# Designing an antibody Fv against human RPB4

The target is human DNA-directed RNA polymerase II subunit RPB4: MAAGGSDPRAGDVEEDASQLIFPKEFETAETLLNSEVHMLLEHRKQQNESAEDEQELSEVFMKTLNYTARFSRFKNRETIASVRSLLLQKKLHKFELACLANLCPETAEESKALIPSLEGRFEDEELQQILDDIQTKRSFQY

The starting Fv, numbered sequentially along each chain: VH: QVQLQESGPGLVKPSQTLSLTCSFSGFSFNFLLDTIGWIRQPSGKGLEWLAHIDSFDEKYYNPSLKSRLTISKDTSKNQVSLKITSVTAADTAVYFCAHMNFIALPFDYWGQGTLVTVSS VL: DIQMTQSTSSLSASVGDRVTITCRASQSVGIFLNWYQQKPGKAVKLLIYYASVLKSGVPSRFSGSGSGTDYTLTISSLQQEDFATYFCQQGYSYPWTFGQGTKLEIK

Computed backbone of the complex, before any changes:
């Protein structure tokens, strides 16, 4: 028994997203939606373009901007905030909230397949109503 | 636990520059959404947002005061500073620093405030 | 600039009362309406954000509602520690602006 911490198993097996078990650092971290990341990076890009000494944006920055653009489910700040407000009023872990908002599953069955921690915590009708409410908010942003 | 504490001169003469410092602790500071701002409250009056600075070092100023304000941060010291030039009696107020989260856009944690009096 | 108006500057109530504080915006601020509590000598506390979402650690007797331009903060059963000044604030568009405050006096 390696009391000095050289046992690789002592710290490796604490994560299990299906059981909502995360590293301690996750407990204090914010979980961002792809739409929120995109909005932040787009704002930063626009500020850089209008600056007197426009700076070259990194390859990682641009790849992240493009990725989040492709996978953003919500177009504007008001829709993003409205979806967060809806979901914050449910008994969801912040990981589950981000997954639902990023993936936007169509059915309760799909959502439970993608996010196993939801199983047994919501009635299918309740979960379906949450998904339908998200879709309604998406439809009004056009 | 998030904590913020303001420090300032207490008394400043008219036409001088007021310098304020916000010292903060208690958040995991590598990201990205954390913003520190300054709000003031003249005696018996409402709150007025002055400025904030985000994790990308972008600075936002109240347009009515922008020409007199400079906000900066020193991440190595966990400090945000505000300077107000050419002060007058109208700048007498309690000055607060506060944490703001981009997602929610509210000032979710505030310092206790520091009184600054501008007097000849 | 978006003006935030709290039409009542001072309000008296007794412990146990239901209290409603109102806030009006000069234009729609949507969901971006926040409520704060200020007590003398203490840090300002956030109570409600996104118009209706209760900040963690805030007692459930506080609630927020409203949309568009008209918002309310409700305290369902007033307690002694609720003596304070309450401010609304819009986070919709710069500059961020606050209501003038409503001082709640217990008695």

All structures and binding outcomes here are computed predictions, not measurements.

## Design 1

Heavy-chain F102I with light-chain F32R/Y49F/Y50V is predicted to bind far more weakly than the start, which remains the incumbent. Originally, heavy-chain F102 rests against target M39 and L40, while the light-chain rings cover the target helix from R77 to L88. The mutant has no reliable pose. Lost aromatic packing is a plausible cause, but no single mutation can be blamed.

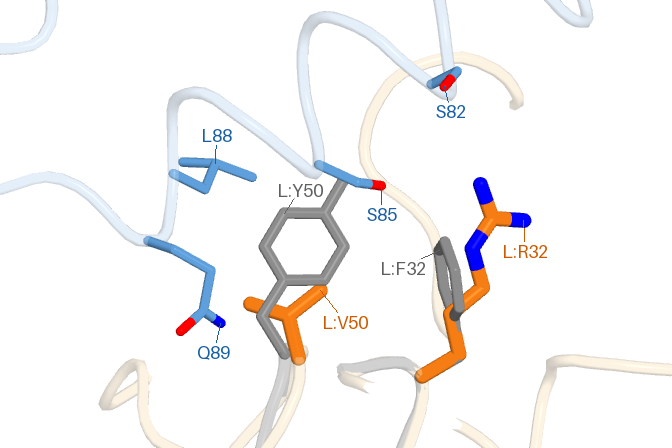
Light-chain Y50V/F32R near target S82, S85, L88 and Q89, with the old binder overlaid on the new pose, old side chains gray, new ones orange and target residues blue. Only one of the repeated predictions is pictured each time, with dashes for its possible hydrogen bonds; the text goes by what most predictions agree on, which may be fewer bonds.

## Design 2

Predicted affinity rises with heavy-chain N101H, which is carried forward. In CDR-H3, asparagine only grazes target E30, whereas histidine forms a hydrogen bond with it. The ring probably brings a donor within better reach of this loop's carboxylate.

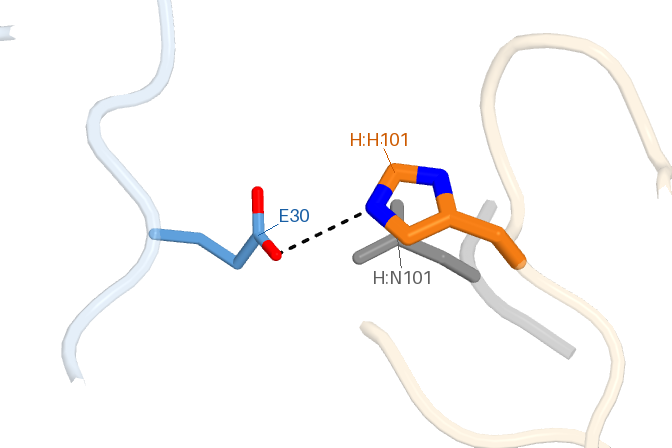
Heavy-chain N101H beside target E30.

## Design 3

Heavy-chain F56D/L105T with light-chain I31V/S52A greatly increases predicted affinity, making this the incumbent. In CDR-H2, heavy-chain D56 keeps phenylalanine's packing against target R44 and adds a salt bridge. Light-chain V31 touches target A81, S82 and S85, where isoleucine meets only A81, and light-chain Y50 gains a backbone hydrogen bond to S85.

Other contacts fade: heavy-chain T105 only brushes target R77, and light-chain A52 loses serine's hydrogen bond to target Q89. Smaller side chains may let the loops settle against the helix, but their contributions cannot be separated.

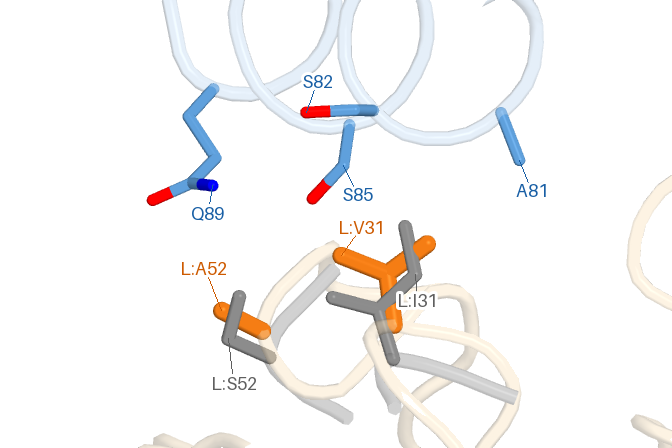
Light-chain I31V/S52A with target A81, S82, S85 and Q89.

## Design 4

Light-chain W96F is predicted to be slightly helpful and joins the incumbent. Neither ring at this CDR-L3 position touches the target consistently, so the contacts do not explain the gain.

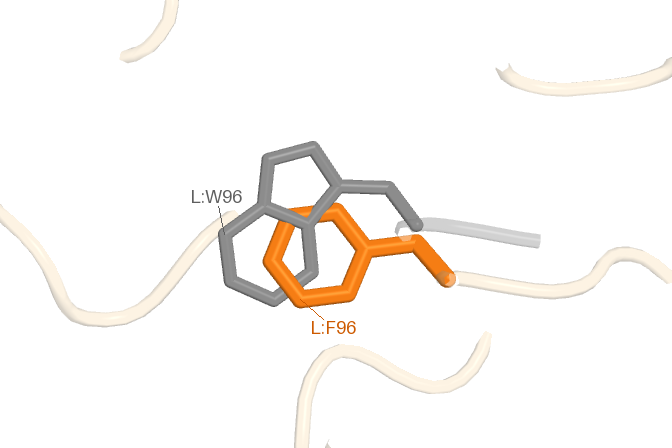
Light-chain W96F, with no target residue close enough to draw.

## Design 5

With light-chain V53Y, predicted affinity falls sharply, so valine stays. This CDR-L2 valine lies against target S85 and L88, and with tyrosine the complex cannot be placed reliably. The large ring probably does not fit the space beside the helix.

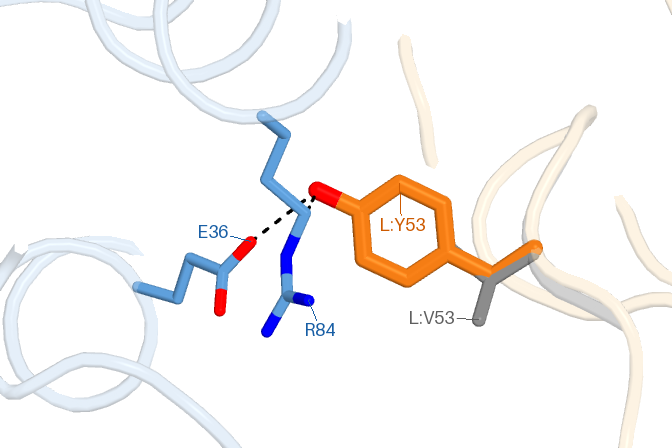
Light-chain V53Y with target E36 and R84, the old binder overlaid on the new pose.

## Design 6

Heavy-chain L33N/E58T with light-chain F32Q/Y92D is predicted to be very harmful and is dropped. In the incumbent, heavy-chain L33 touches target E30 and L32, and heavy-chain E58 meets target H43 and Q47. Light-chain F32 and Y92 together cover target R77, E78 and A81.

No dependable pose emerges. The polar replacements may sacrifice packing, and light-chain D92 could repel target E78, but neither effect is isolated.

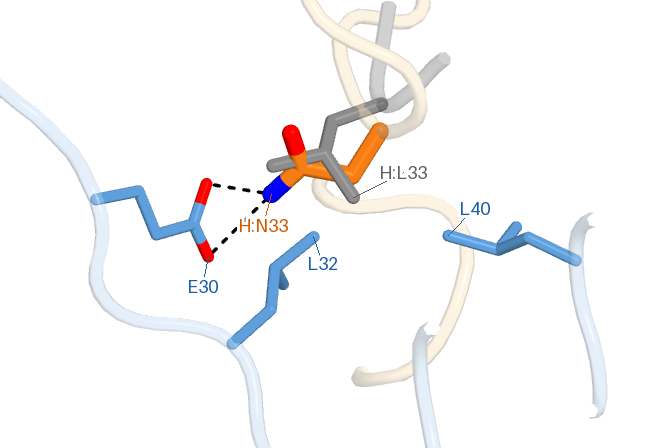
Heavy-chain L33N with target E30, L32 and L40.

## Design 7

Heavy-chain E58V is predicted to be harmless but no improvement, and the incumbent stands. Valine keeps the contact with target Q47 while losing glutamate's hydrogen bond to target H43. Gains elsewhere, including a hydrogen bond from heavy-chain Y60 to Q47, may compensate.

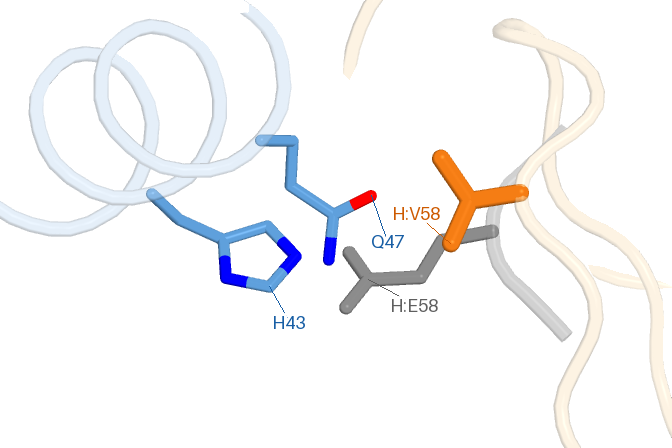
Heavy-chain E58V beside target H43 and Q47.

## Design 8

Predicted affinity decreases with heavy-chain D56E/E58V and light-chain V31I/A52S, so none is kept. Heavy-chain E56 preserves the salt bridge to target R44, while V58 loses the bond to target H43. Light-chain S52 regains its bond to target Q89, but I31 touches only target A81, and light-chain Y50 loses its bond to target S85 and its packing on L88.

Since E58V alone is tolerated, a poorer light-chain fit along the helix is a reasonable, unproven explanation.

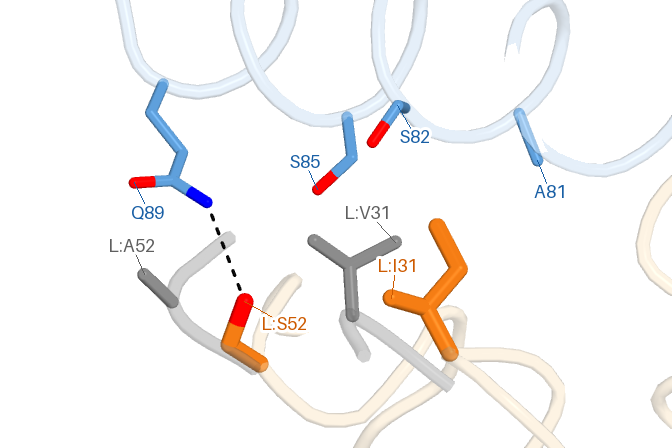
Light-chain V31I/A52S with target A81, S82, S85 and Q89.

## Design 9

Heavy-chain D56M/A104T/T105L with light-chain Y92R is predicted to bind more weakly, leaving the incumbent in place. Heavy-chain M56 trades the salt bridge for packing across target H43, R44 and Q47, plus a backbone hydrogen bond to Q47. Light-chain R92 keeps its backbone bond to target R77 and replaces tyrosine's packing on target E78 with a salt bridge. Heavy-chain positions 104 and 105 make little or no contact either way. These exchanges do not clearly explain the loss.

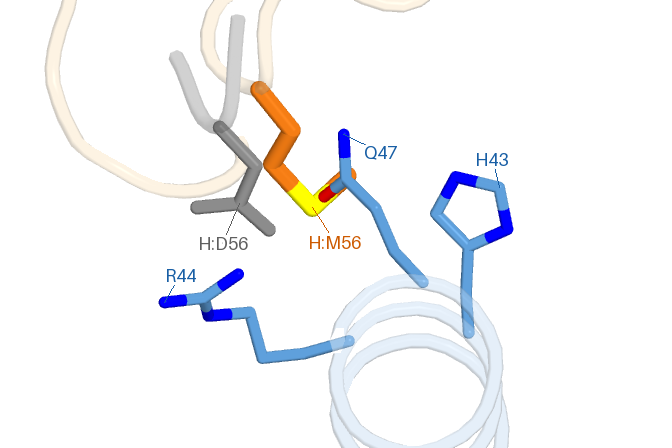
Heavy-chain D56M with target H43, R44 and Q47.

## Design 10

Combining heavy-chain H101E/T105Y with light-chain Y50M/G91W makes predicted affinity fall steeply, and the design is discarded. Its pose is too uncertain to read. Heavy-chain E101 would put an acid where histidine bonds to target E30, and light-chain M50 removes a ring spanning target A81, R84, S85 and L88. Heavy-chain Y105 and light-chain W91 might both crowd target R77. Any of these could contribute.

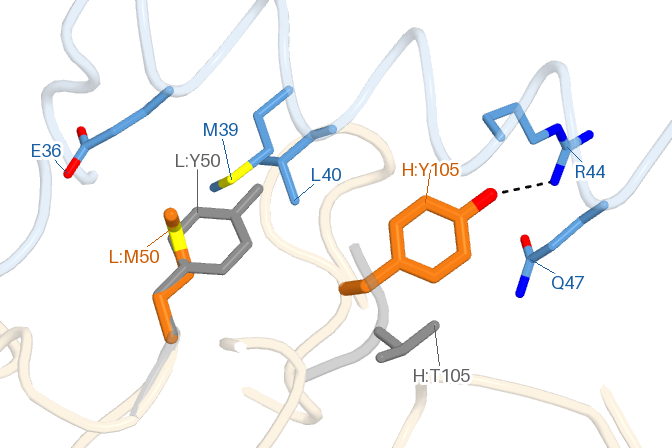
Light-chain Y50M and heavy-chain T105Y with target E36, M39, L40, R44 and Q47, the old binder overlaid on the new pose.

## Design 11

Heavy-chain D54E/D56E with light-chain F32L/A52S is predicted to bind much more weakly and is not adopted. Light-chain L32 reaches only target A81, whereas phenylalanine also covers R77 and E78. Light-chain V31 and Y92 lose packing on target S85 and E78, respectively.

Heavy-chain position 54 stays out of contact, heavy-chain E56 retains the salt bridge to target R44, and light-chain S52 bonds to target Q89. The missing ring is therefore the leading suspect, although it is not tested alone.

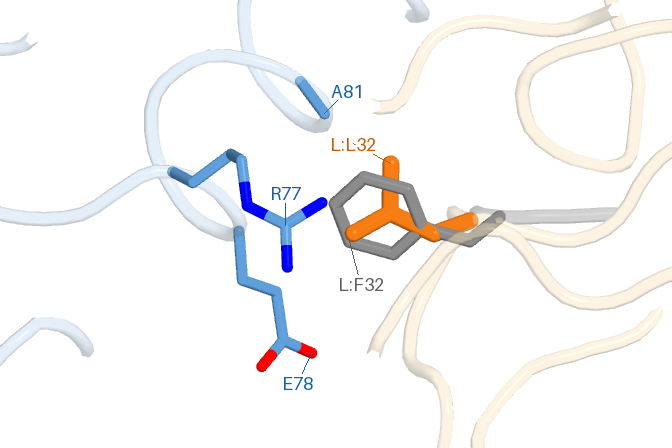
Light-chain F32L with target R77, E78 and A81.

## Design 12

Light-chain G91S leaves predicted affinity about level, and the incumbent keeps glycine. Both residues bond to target R77 through the backbone, which probably explains why a small side chain is tolerated. Extra packing by heavy-chain F102 and I103 brings no clear benefit.

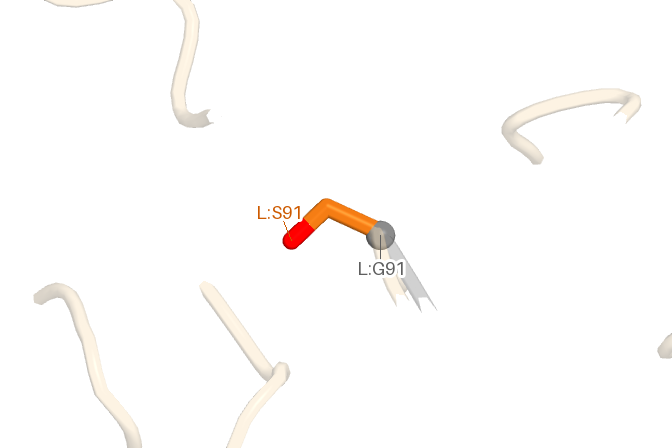
Light-chain G91S, with no target residue near enough to show.

## Design 13

Heavy-chain E58V with light-chain V29I/G91S/Y94L is predicted to be slightly harmful, so the incumbent holds. Heavy-chain V58 again loses the bond to target H43, and light-chain S91 keeps the one to target R77. Light-chain positions 29 and 94 make no lasting target contact before or after. Because E58V and G91S are each tolerated alone, the cost may come from loop shape or from the combination.

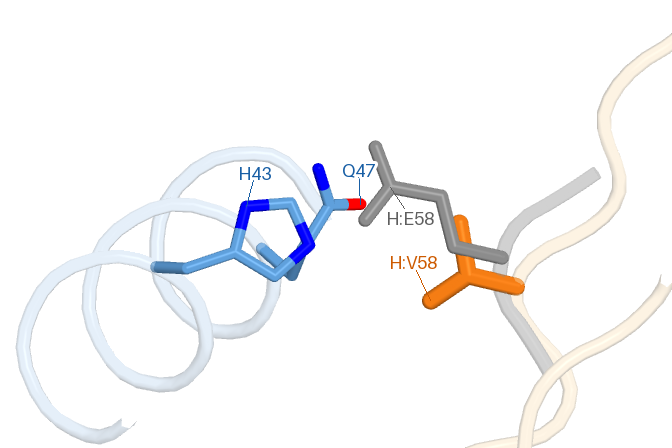
Heavy-chain E58V with target H43 and Q47.

## Design 14

Predicted affinity is essentially unchanged by heavy-chain D57Y, which is not retained. Neither residue engages the target steadily, and only packing elsewhere shifts. This CDR-H2 position seems to accept very different chemistry because it lies outside the contact surface.

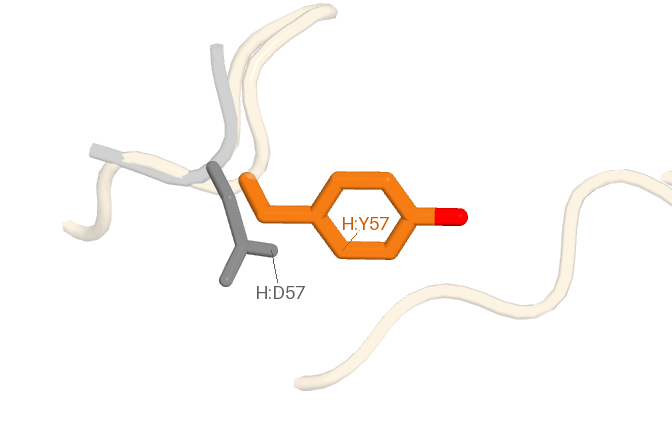
Heavy-chain D57Y, with no target residue within drawing range.

## Design 15

Heavy-chain F102E is predicted to be harmful, so phenylalanine stays. The ring rests on target L40, whereas glutamate gives up that contact and sits near target E30. Lost hydrophobic packing and repulsion between the acids probably both matter.

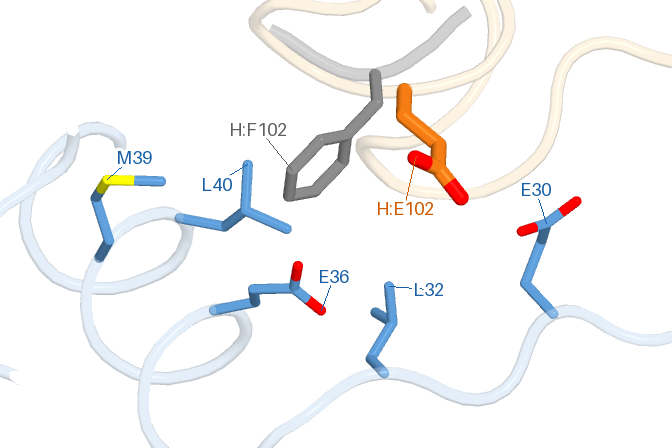
Heavy-chain F102E with target E30, L32, E36, M39 and L40.

## Design 16

Heavy-chain D56Y is predicted to be harmless, without displacing the incumbent. Tyrosine loses the salt bridge but still lies against target R44. Aromatic rings pair well with arginine, which may compensate. This cautions against crediting the salt bridge alone for the gain in design 3.

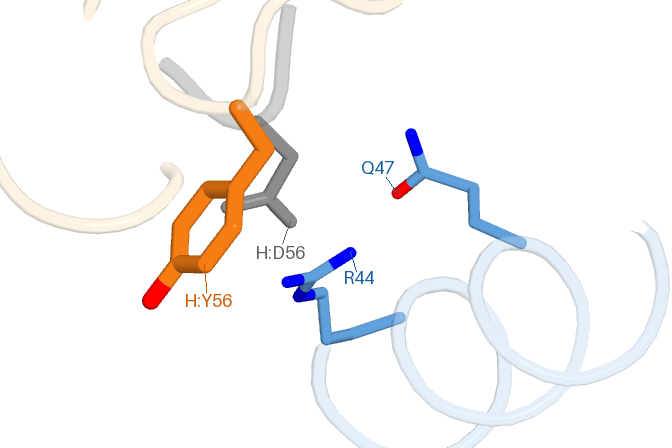
Heavy-chain D56Y beside target R44 and Q47.

## The final design

Design 4 is the best overall and is predicted to bind far more tightly than the start, with a confidently modelled interface. It carries heavy-chain F56D/N101H/L105T and light-chain I31V/S52A/W96F.

Its sequence: VH: QVQLQESGPGLVKPSQTLSLTCSFSGFSFNFLLDTIGWIRQPSGKGLEWLAHIDSDDEKYYNPSLKSRLTISKDTSKNQVSLKITSVTAADTAVYFCAHMHFIATPFDYWGQGTLVTVSS VL: DIQMTQSTSSLSASVGDRVTITCRASQSVGVFLNWYQQKPGKAVKLLIYYAAVLKSGVPSRFSGSGSGTDYTLTISSLQQEDFATYFCQQGYSYPFTFGQGTKLEIK

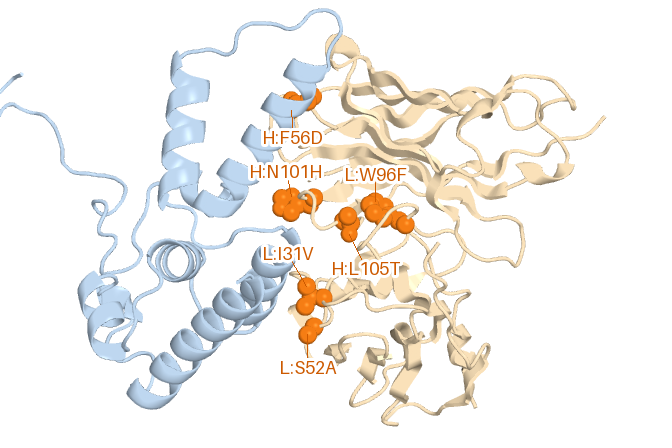
The whole final complex, with the target pale blue, the binder pale orange and side chains that differ from the start as orange spheres.

## What RPB4 wants from a binder

Around target E30, L32 and L40, the predictions favor histidine as a hydrogen-bond partner at heavy-chain 101 and a hydrophobic ring at 102, with heavy-chain L33 supplying further packing. Target R44 is served about equally by aspartate or tyrosine at heavy-chain 56. Beside target H43 and Q47, heavy-chain 58 accepts glutamate or valine.

Along the target helix from R77 to L88, they favor compact valine at light-chain 53 and glycine or serine at 91, where the backbone bonds to R77. Light-chain V31 and the aromatic F32, Y50 and Y92 also appear preferred, though that evidence comes from combined mutations.

The predictions argue against an acid at heavy-chain 102, and perhaps 101, and against a bulky ring at light-chain 53. More tentatively, they discourage giving up the light-chain rings that cover the helix, even in exchange for a new salt bridge.